Scientist: The target is a bacterial UPF0033 domain-containing protein: MAETVDARGLSCPQPVINAHKKMKETGSGTFEVLVDTATSRDNVTRMATREGWNAEVREEGEDILLVLKK

The starting nanobody, numbered sequentially along its chain, is: QVQLQESGGGLVQAGDSLRLSCAASGRTDIIKSVGWFRQAPGKEREFVAGILLRYGITHYADFVKGRFTISRDNVKNTVYLQMNSLKPEDTAVYYCAAAKKYLKNWLESEFDYWGQGTQVTVSS

A model of the two together, with the target as the first chain:
């Protein structure tokens, strides 16, 4: 089961910082990031793409799940 | 639509451990978050621990300090609270509660379903 970083309720730039930290810890593979704003979704996705990770976006009720894979 | 039943409470000595179970039945597919609350006589009910079922993400009240662990078995629709190093101040009725959302805060008002509670008594 992939690990999930809960980045909901955090103000910029904390969602990106937390996701990037997990990327460095993980190196490669799959993990998820849970966000609650379109701004966080877009910023985390943009950072992930720059780091060579694929980012899939899924709806999770009021939240947004980002599935990051490298 | 969802029923919650706590079990595993009892009378124990300070320093002992107990494992509480919260079994969910009915429309369990709609439950996203489960939490444990406790209420000592004459006090307000307070949050103990919570878990986001799909993700396994956990949250703990500050007073837990690593003594309690929440976990889940999604196949059995059961959530557990492992309570170690119990103290007399942990004496309370423990309630399981469930929400239809992945909670961001663990306030009583966020929960849709409640169990009837199980008594935990810790003697010195």

Colleague: All structures and effects here come from computational prediction, and real binding may differ.

Scientist: Would the nanobody mutations Y55K, K101N and K104E together be a gain or a loss for binding?

Colleague: A predicted loss. In the baseline, Tyr55 in CDR2 rests on the target's Thr4, Leu34 and Leu65 and hydrogen-bonds to its Glu60. In CDR3, Lys101 and Lys104 form salt bridges with the target's Glu62 and Asp36. The mutant has no reliable placement, plausibly because it gives up the ring and both bridges.

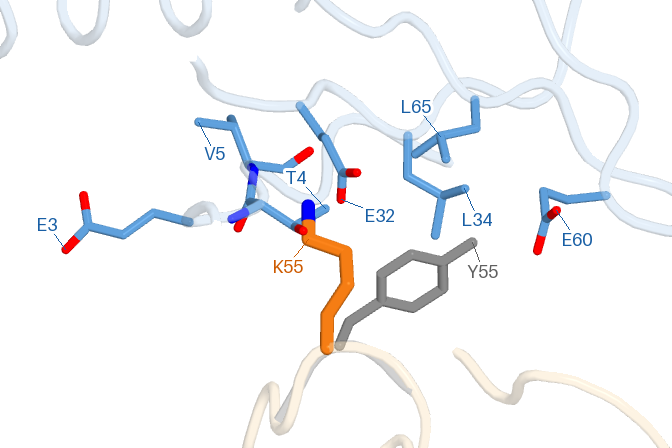
Y55K, overlaid on the earlier pose near target Thr4, Leu34 and Leu65, with the old side chain gray, the new one orange and target residues blue. These views use one predicted model apiece and draw its polar contacts as dashes; the text follows the consensus of the predictions, so the two can differ.

Scientist: What does Y55K with K104W do to binding?

Colleague: Decline, as modelled, with no settled pose. Lysine puts a charge against the target's leucines, while tryptophan cannot replace the bridge to target Asp36. Either could be responsible.

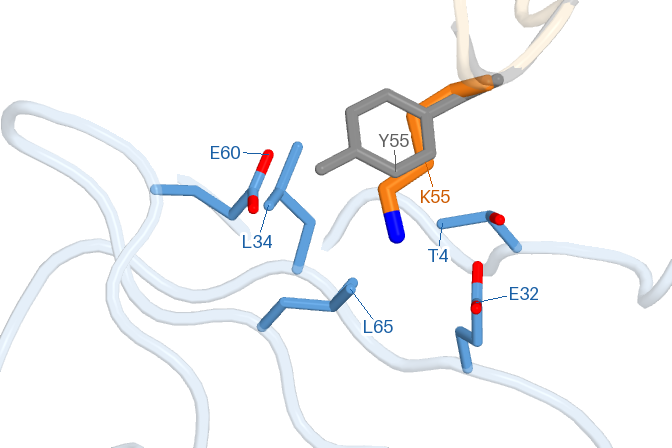
Y55K, overlaid on the earlier pose near target Thr4, Leu34 and Glu60.

Scientist: Do L52N, Y55M and K101L make the binder stickier?

Colleague: No, less sticky in the prediction, and its position becomes uncertain. Leu52 in CDR2 only grazes the target's Asp6 and Arg8. Methionine keeps position 55 hydrophobic but lacks the ring and hydroxyl, and leucine at 101 cannot pair with target Glu62.

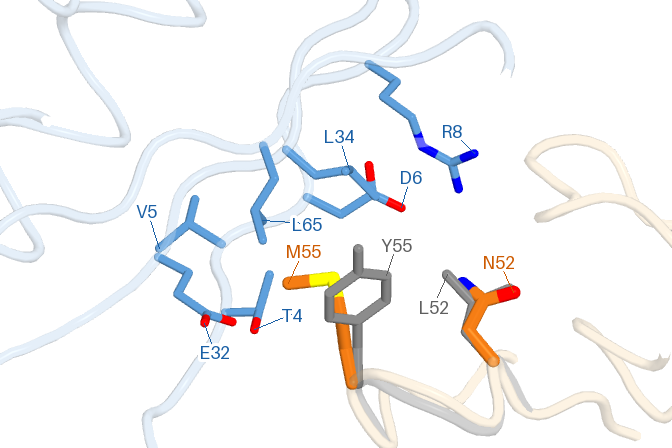
Y55M and L52N, overlaid on the earlier pose near target Asp6, Arg8 and Leu34.

Scientist: Is the Y55I, I57D mutant a weaker or stronger partner?

Colleague: Weaker, the prediction suggests, with no clear docking. Ile57 in CDR2 lies against Thr4 and Asp6 on a target strand. Aspartate there may repel Asp6, while isoleucine at 55 offers no hydrogen bond.

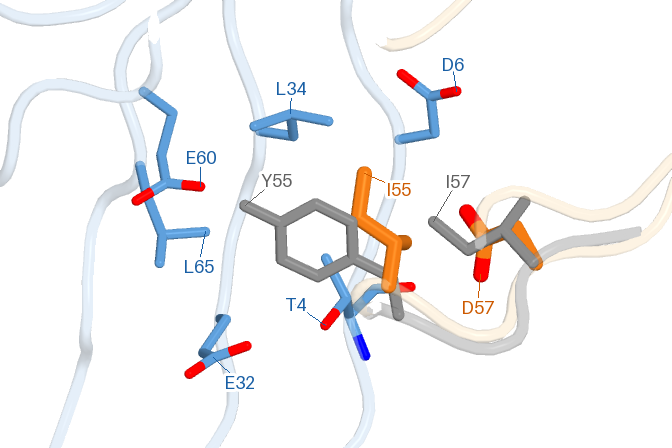
Y55I and I57D, overlaid on the earlier pose near target Thr4, Asp6 and Leu34.

Scientist: Gain or loss for R54L with Y55R?

Colleague: A computed loss, without a dependable pose. Arg54 in CDR2 bridges to the target's Glu32, though it also sits near the target's like-charged Arg58. Moving the positive charge to 55 sacrifices that bridge and probably suits the target's leucines poorly.

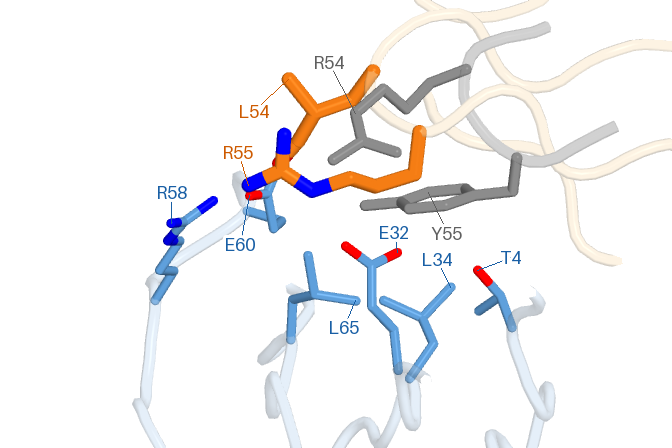
Y55R and R54L near target Glu32, Leu34 and Arg58.

Scientist: How would you sum up I57S with K101P?

Colleague: A predicted decline. Tyr55 remains, yet the placement is still unreliable. Serine offers less surface to the target's Thr4 and Asp6, and proline removes the charge facing target Glu62 and may distort CDR3.

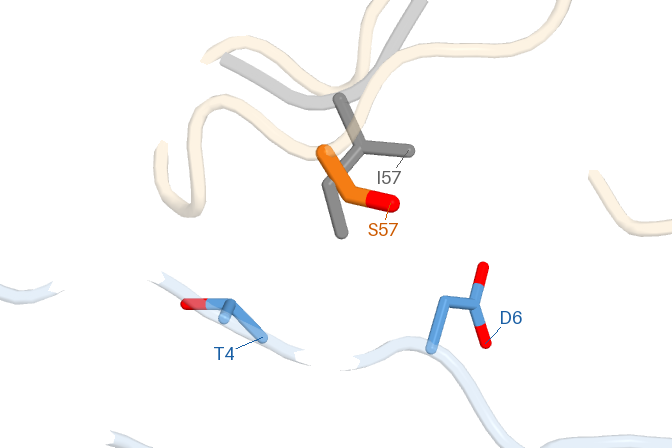
I57S near target Thr4 and Asp6.

Scientist: Is the binder stickier with Y55D and I57F?

Colleague: No, it is expected to be less sticky, and no convincing complex forms. Aspartate at 55 would face the target's leucines and acidic Glu60. Phenylalanine may also be too bulky where Ile57 fits.

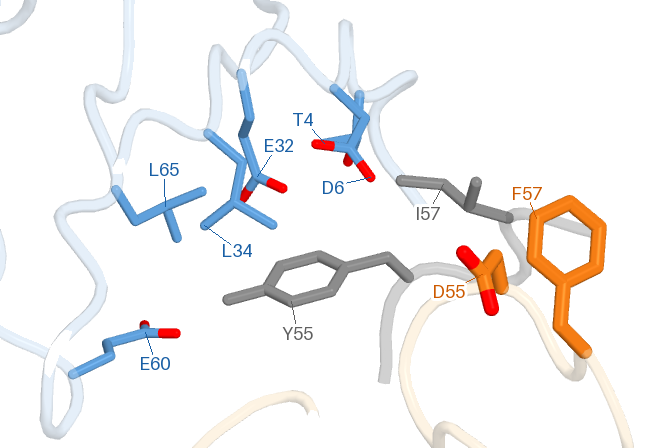
Y55D and I57F near target Thr4, Asp6 and Glu60.

Scientist: Does L52T with Y55L make a weaker or stronger partner?

Colleague: Weaker, as computed, with the pose in doubt. Leucine at 55 suits a nonpolar patch but lacks tyrosine's reach and hydroxyl. Threonine also alters the light contact at 52, so the cause is unresolved.

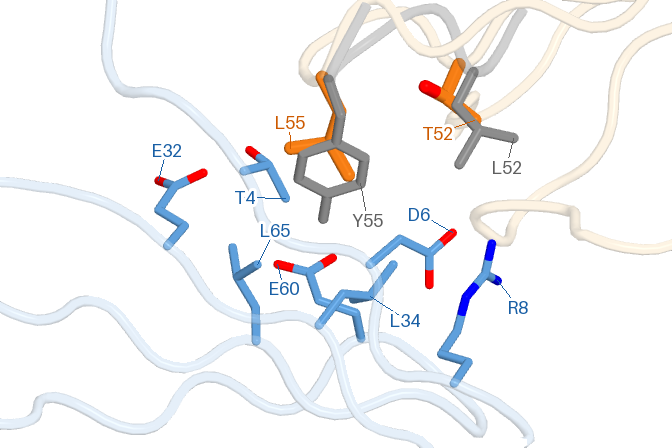
Y55L and L52T near target Asp6, Arg8, Leu34 and Leu65.

Scientist: Would I57V with Y102D be a gain or a loss?

Colleague: A large predicted gain, and this becomes the baseline. Val57 still lies against the target's Thr4 and Asp6. In CDR3, Asp102 keeps the backbone hydrogen bond to target Arg8 but sits near the like-charged target Asp63. The binder's Arg54 switches its bridge from Glu32 to Glu60 and leaves Arg58 behind, while Tyr55 loses its hydrogen bond. Relief of that repulsion may help, but the contacts don't fully explain so large a change, and neither mutation can take sole credit.

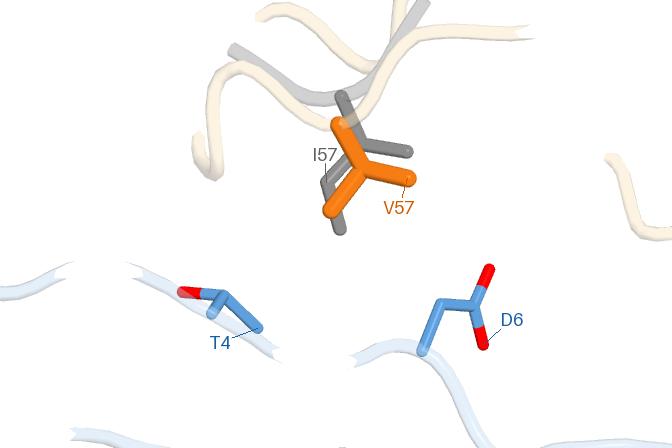
I57V near target Thr4 and Asp6.

Scientist: A verdict on binding after L52E and Y55S?

Colleague: Decline, and a steep one in the prediction, with no trustworthy pose. Serine is probably too small to cover the target's Thr4, Leu34 and Leu65, and glutamate at 52 brings negative charge toward its Asp6.

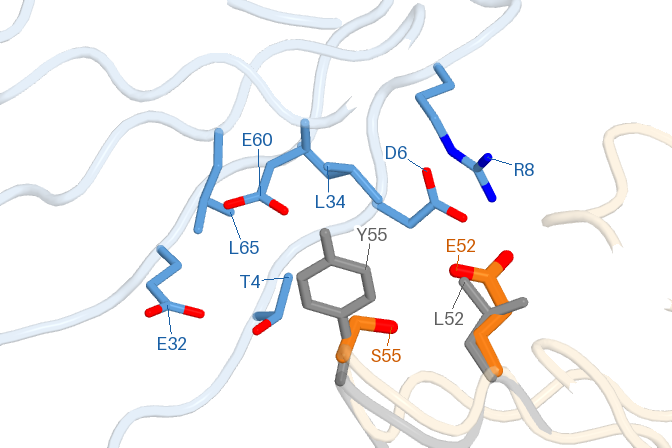
Y55S and L52E, overlaid on the earlier pose near target Asp6, Leu34 and Leu65.

Scientist: Do L52R, D102K and L103A make it stickier?

Colleague: No, far less sticky as modelled, and the docking is unresolved. Lys102 might seem a match for target Asp63, but Arg52 could repel target Arg8. Leu103, like Asp102, holds Arg8 by a backbone hydrogen bond, so the contacts say little about alanine there.

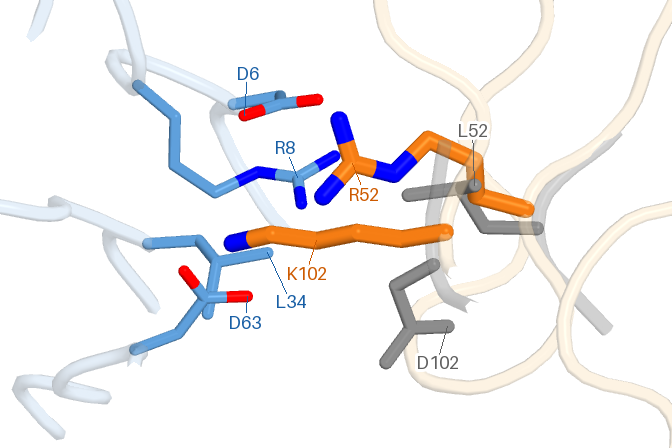
D102K and L52R, overlaid on the earlier pose near target Arg8 and Asp63.

Scientist: Is Y55F with L103W a weaker or stronger partner?

Colleague: Much weaker by prediction, with no firm placement. Phenylalanine keeps the ring, and Tyr55 has no hydrogen bond to the target in this baseline. Tryptophan may crowd the backbone contact with target Arg8, though the missing hydroxyl could still matter.

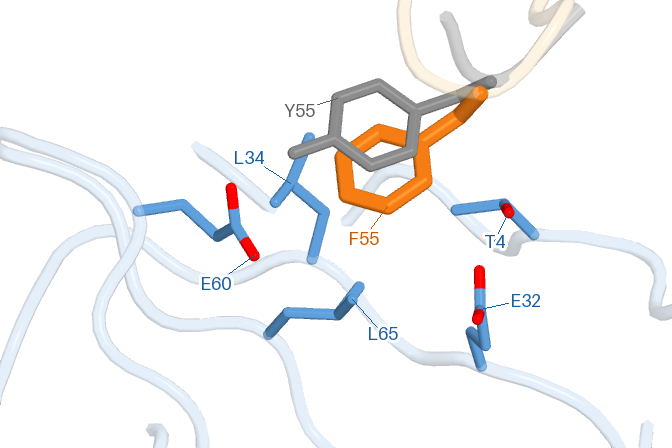
Y55F, overlaid on the earlier pose near target Leu34, Glu60 and Leu65.

Scientist: Gain or loss for L52S, D102R and K104P?

Colleague: A heavy computed loss, leaving the pose uncertain. Lys104 lies against the target's Arg8 and bridges to its Asp36, both in loops. Proline removes that charge and may bend CDR3, while the smaller serine and the charge reversal at 102 could add to the cost.

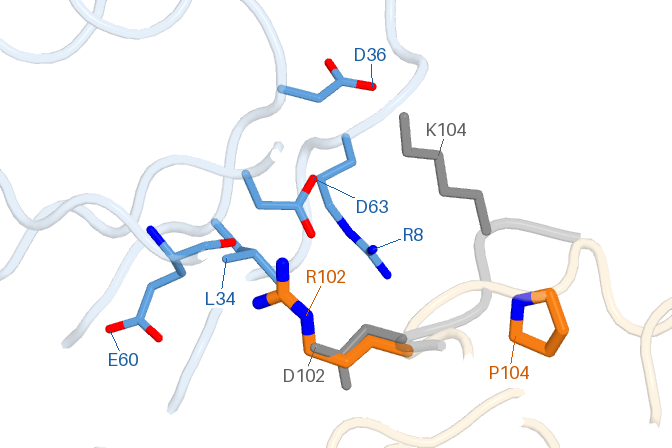
D102R and K104P, overlaid on the earlier pose near target Arg8, Asp36 and Asp63.

Scientist: Y55I with D102T?

Colleague: Decline, predicted to be large, with no stable placement. Threonine removes the charge near target Asp63, but any relief seems outweighed, perhaps because isoleucine covers the target's leucines less well than tyrosine.

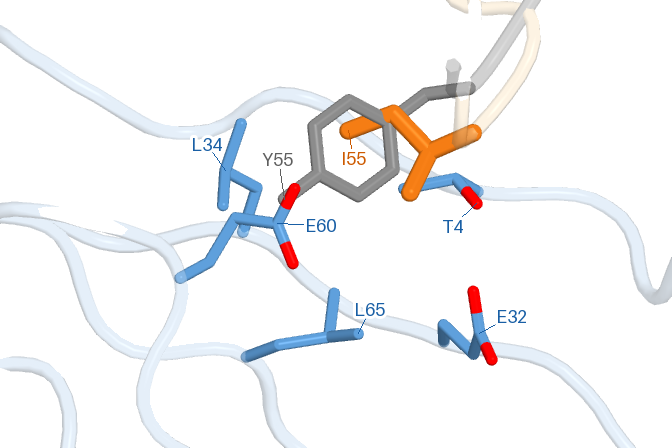
Y55I near target Thr4, Leu34 and Leu65.

Scientist: Do Y55L and D102E make it stickier?

Colleague: No, much less sticky in the model, which cannot place it with confidence. Position 55 again loses its ring, and glutamate keeps a negative charge by the target's Asp63 and Glu60.

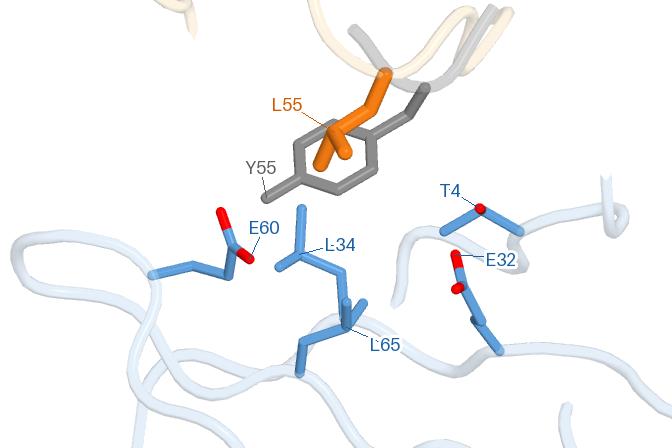
Y55L near target Leu34, Glu60 and Leu65.

Scientist: Is the R54K, D102L, L103S mutant a weaker or stronger partner?

Colleague: Stronger, according to the prediction, so all three mutations enter the baseline. Lys54 keeps the bridge to target Glu60. Leu102 removes the like-charge pairing with target Asp63 and rests against Glu60, and both it and Ser103 keep their backbone bonds to target Arg8. The binder's Tyr55 now leans on and hydrogen-bonds to Glu60, and its Lys101 bridges to Glu62, although Val57 loses contact with Asp6. A better fit along these acidic residues is a plausible reason, but no mutation is isolated.

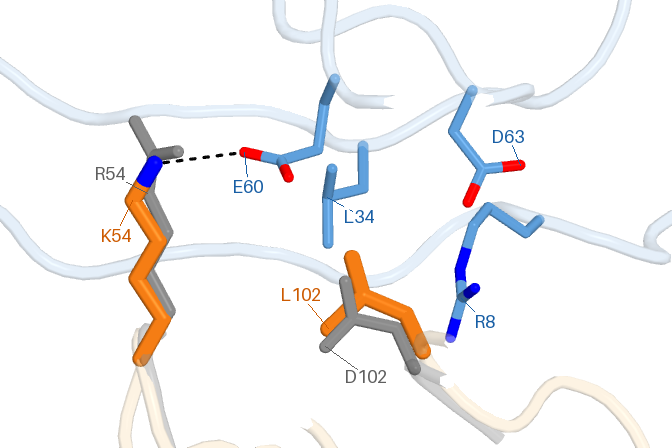
D102L and R54K near target Arg8, Glu60 and Asp63.

Scientist: Would L52S with L102F be a gain or a loss?

Colleague: A large predicted loss, with no credible pose. Leu52 now brushes the target's Asp6, Arg8 and Leu34, and serine may leave a gap there. Phenylalanine may also fit against target Glu60 less well than leucine.

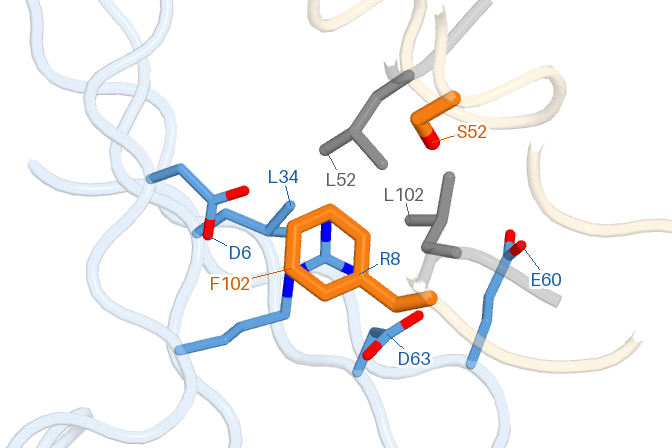
L102F and L52S near target Arg8, Leu34 and Glu60.

Scientist: A verdict on N105Y with F111Y?

Colleague: Improvement, as predicted, and both are kept. Neither CDR3 position has a consistent target contact in the baseline. Tyr105 now just reaches Gly9 in a target loop, while Tyr111 still makes no lasting contact. That explains little, though the tyrosines might help shape CDR3.

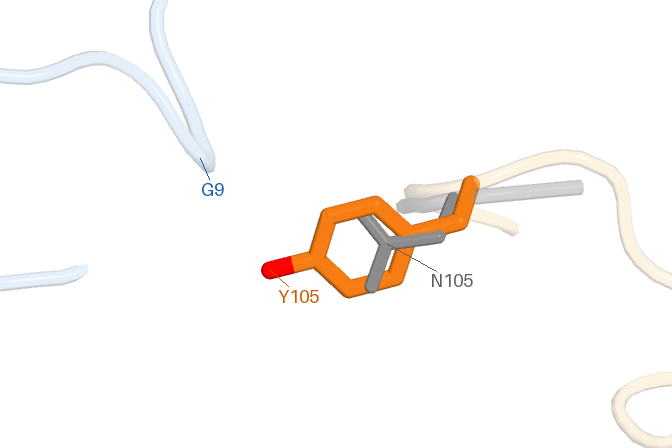
N105Y near target Gly9.

Scientist: Which design comes out best overall?

Colleague: That last mutant, carrying R54K, I57V, Y102L, L103S, N105Y and F111Y. It is predicted to bind far better than the start, with a confidently modelled interface. Its sequence is: QVQLQESGGGLVQAGDSLRLSCAASGRTDIIKSVGWFRQAPGKEREFVAGILLKYGVTHYADFVKGRFTISRDNVKNTVYLQMNSLKPEDTAVYYCAAAKKLSKYWLESEYDYWGQGTQVTVSS

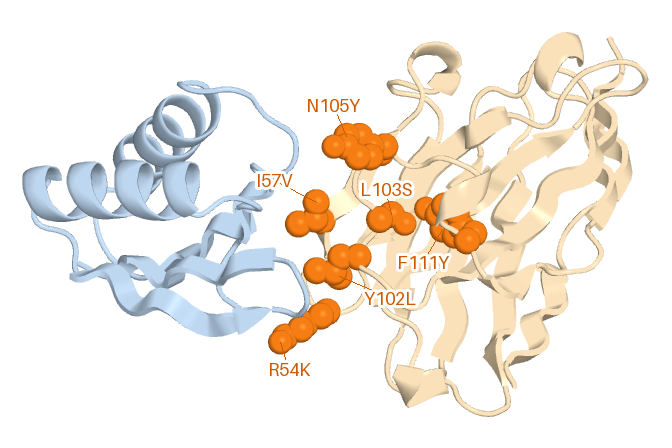
The final complex, with the target pale blue, the binder pale orange and side chains that differ from the start as orange spheres.

Scientist: What does this target want from a binder?

Colleague: The predictions favor a tyrosine at binder position 55, covering the target's Thr4, Leu34 and Leu65 and hydrogen-bonding to Glu60, with a compact valine at 57 against Thr4. They also favor positive side chains facing the target's acids: Lys32 in CDR1 and Lys54 for Glu60, Lys101 for Glu62, and Lys104 for Asp36.

Binder positions 102 and 103 hold target Arg8 through backbone hydrogen bonds, so their side chains can vary. The best design has leucine at 102, resting on Glu60, and a small serine at 103, along with tyrosines at 105 and 111 whose roles are unclear.

The predictions argue against replacing the binder's Tyr55 or Leu52, removing the charge at 101 or 104, or putting proline at either of those two positions. Every such mutant fares worse, but each carries several mutations, so these cautions are inferences from combinations.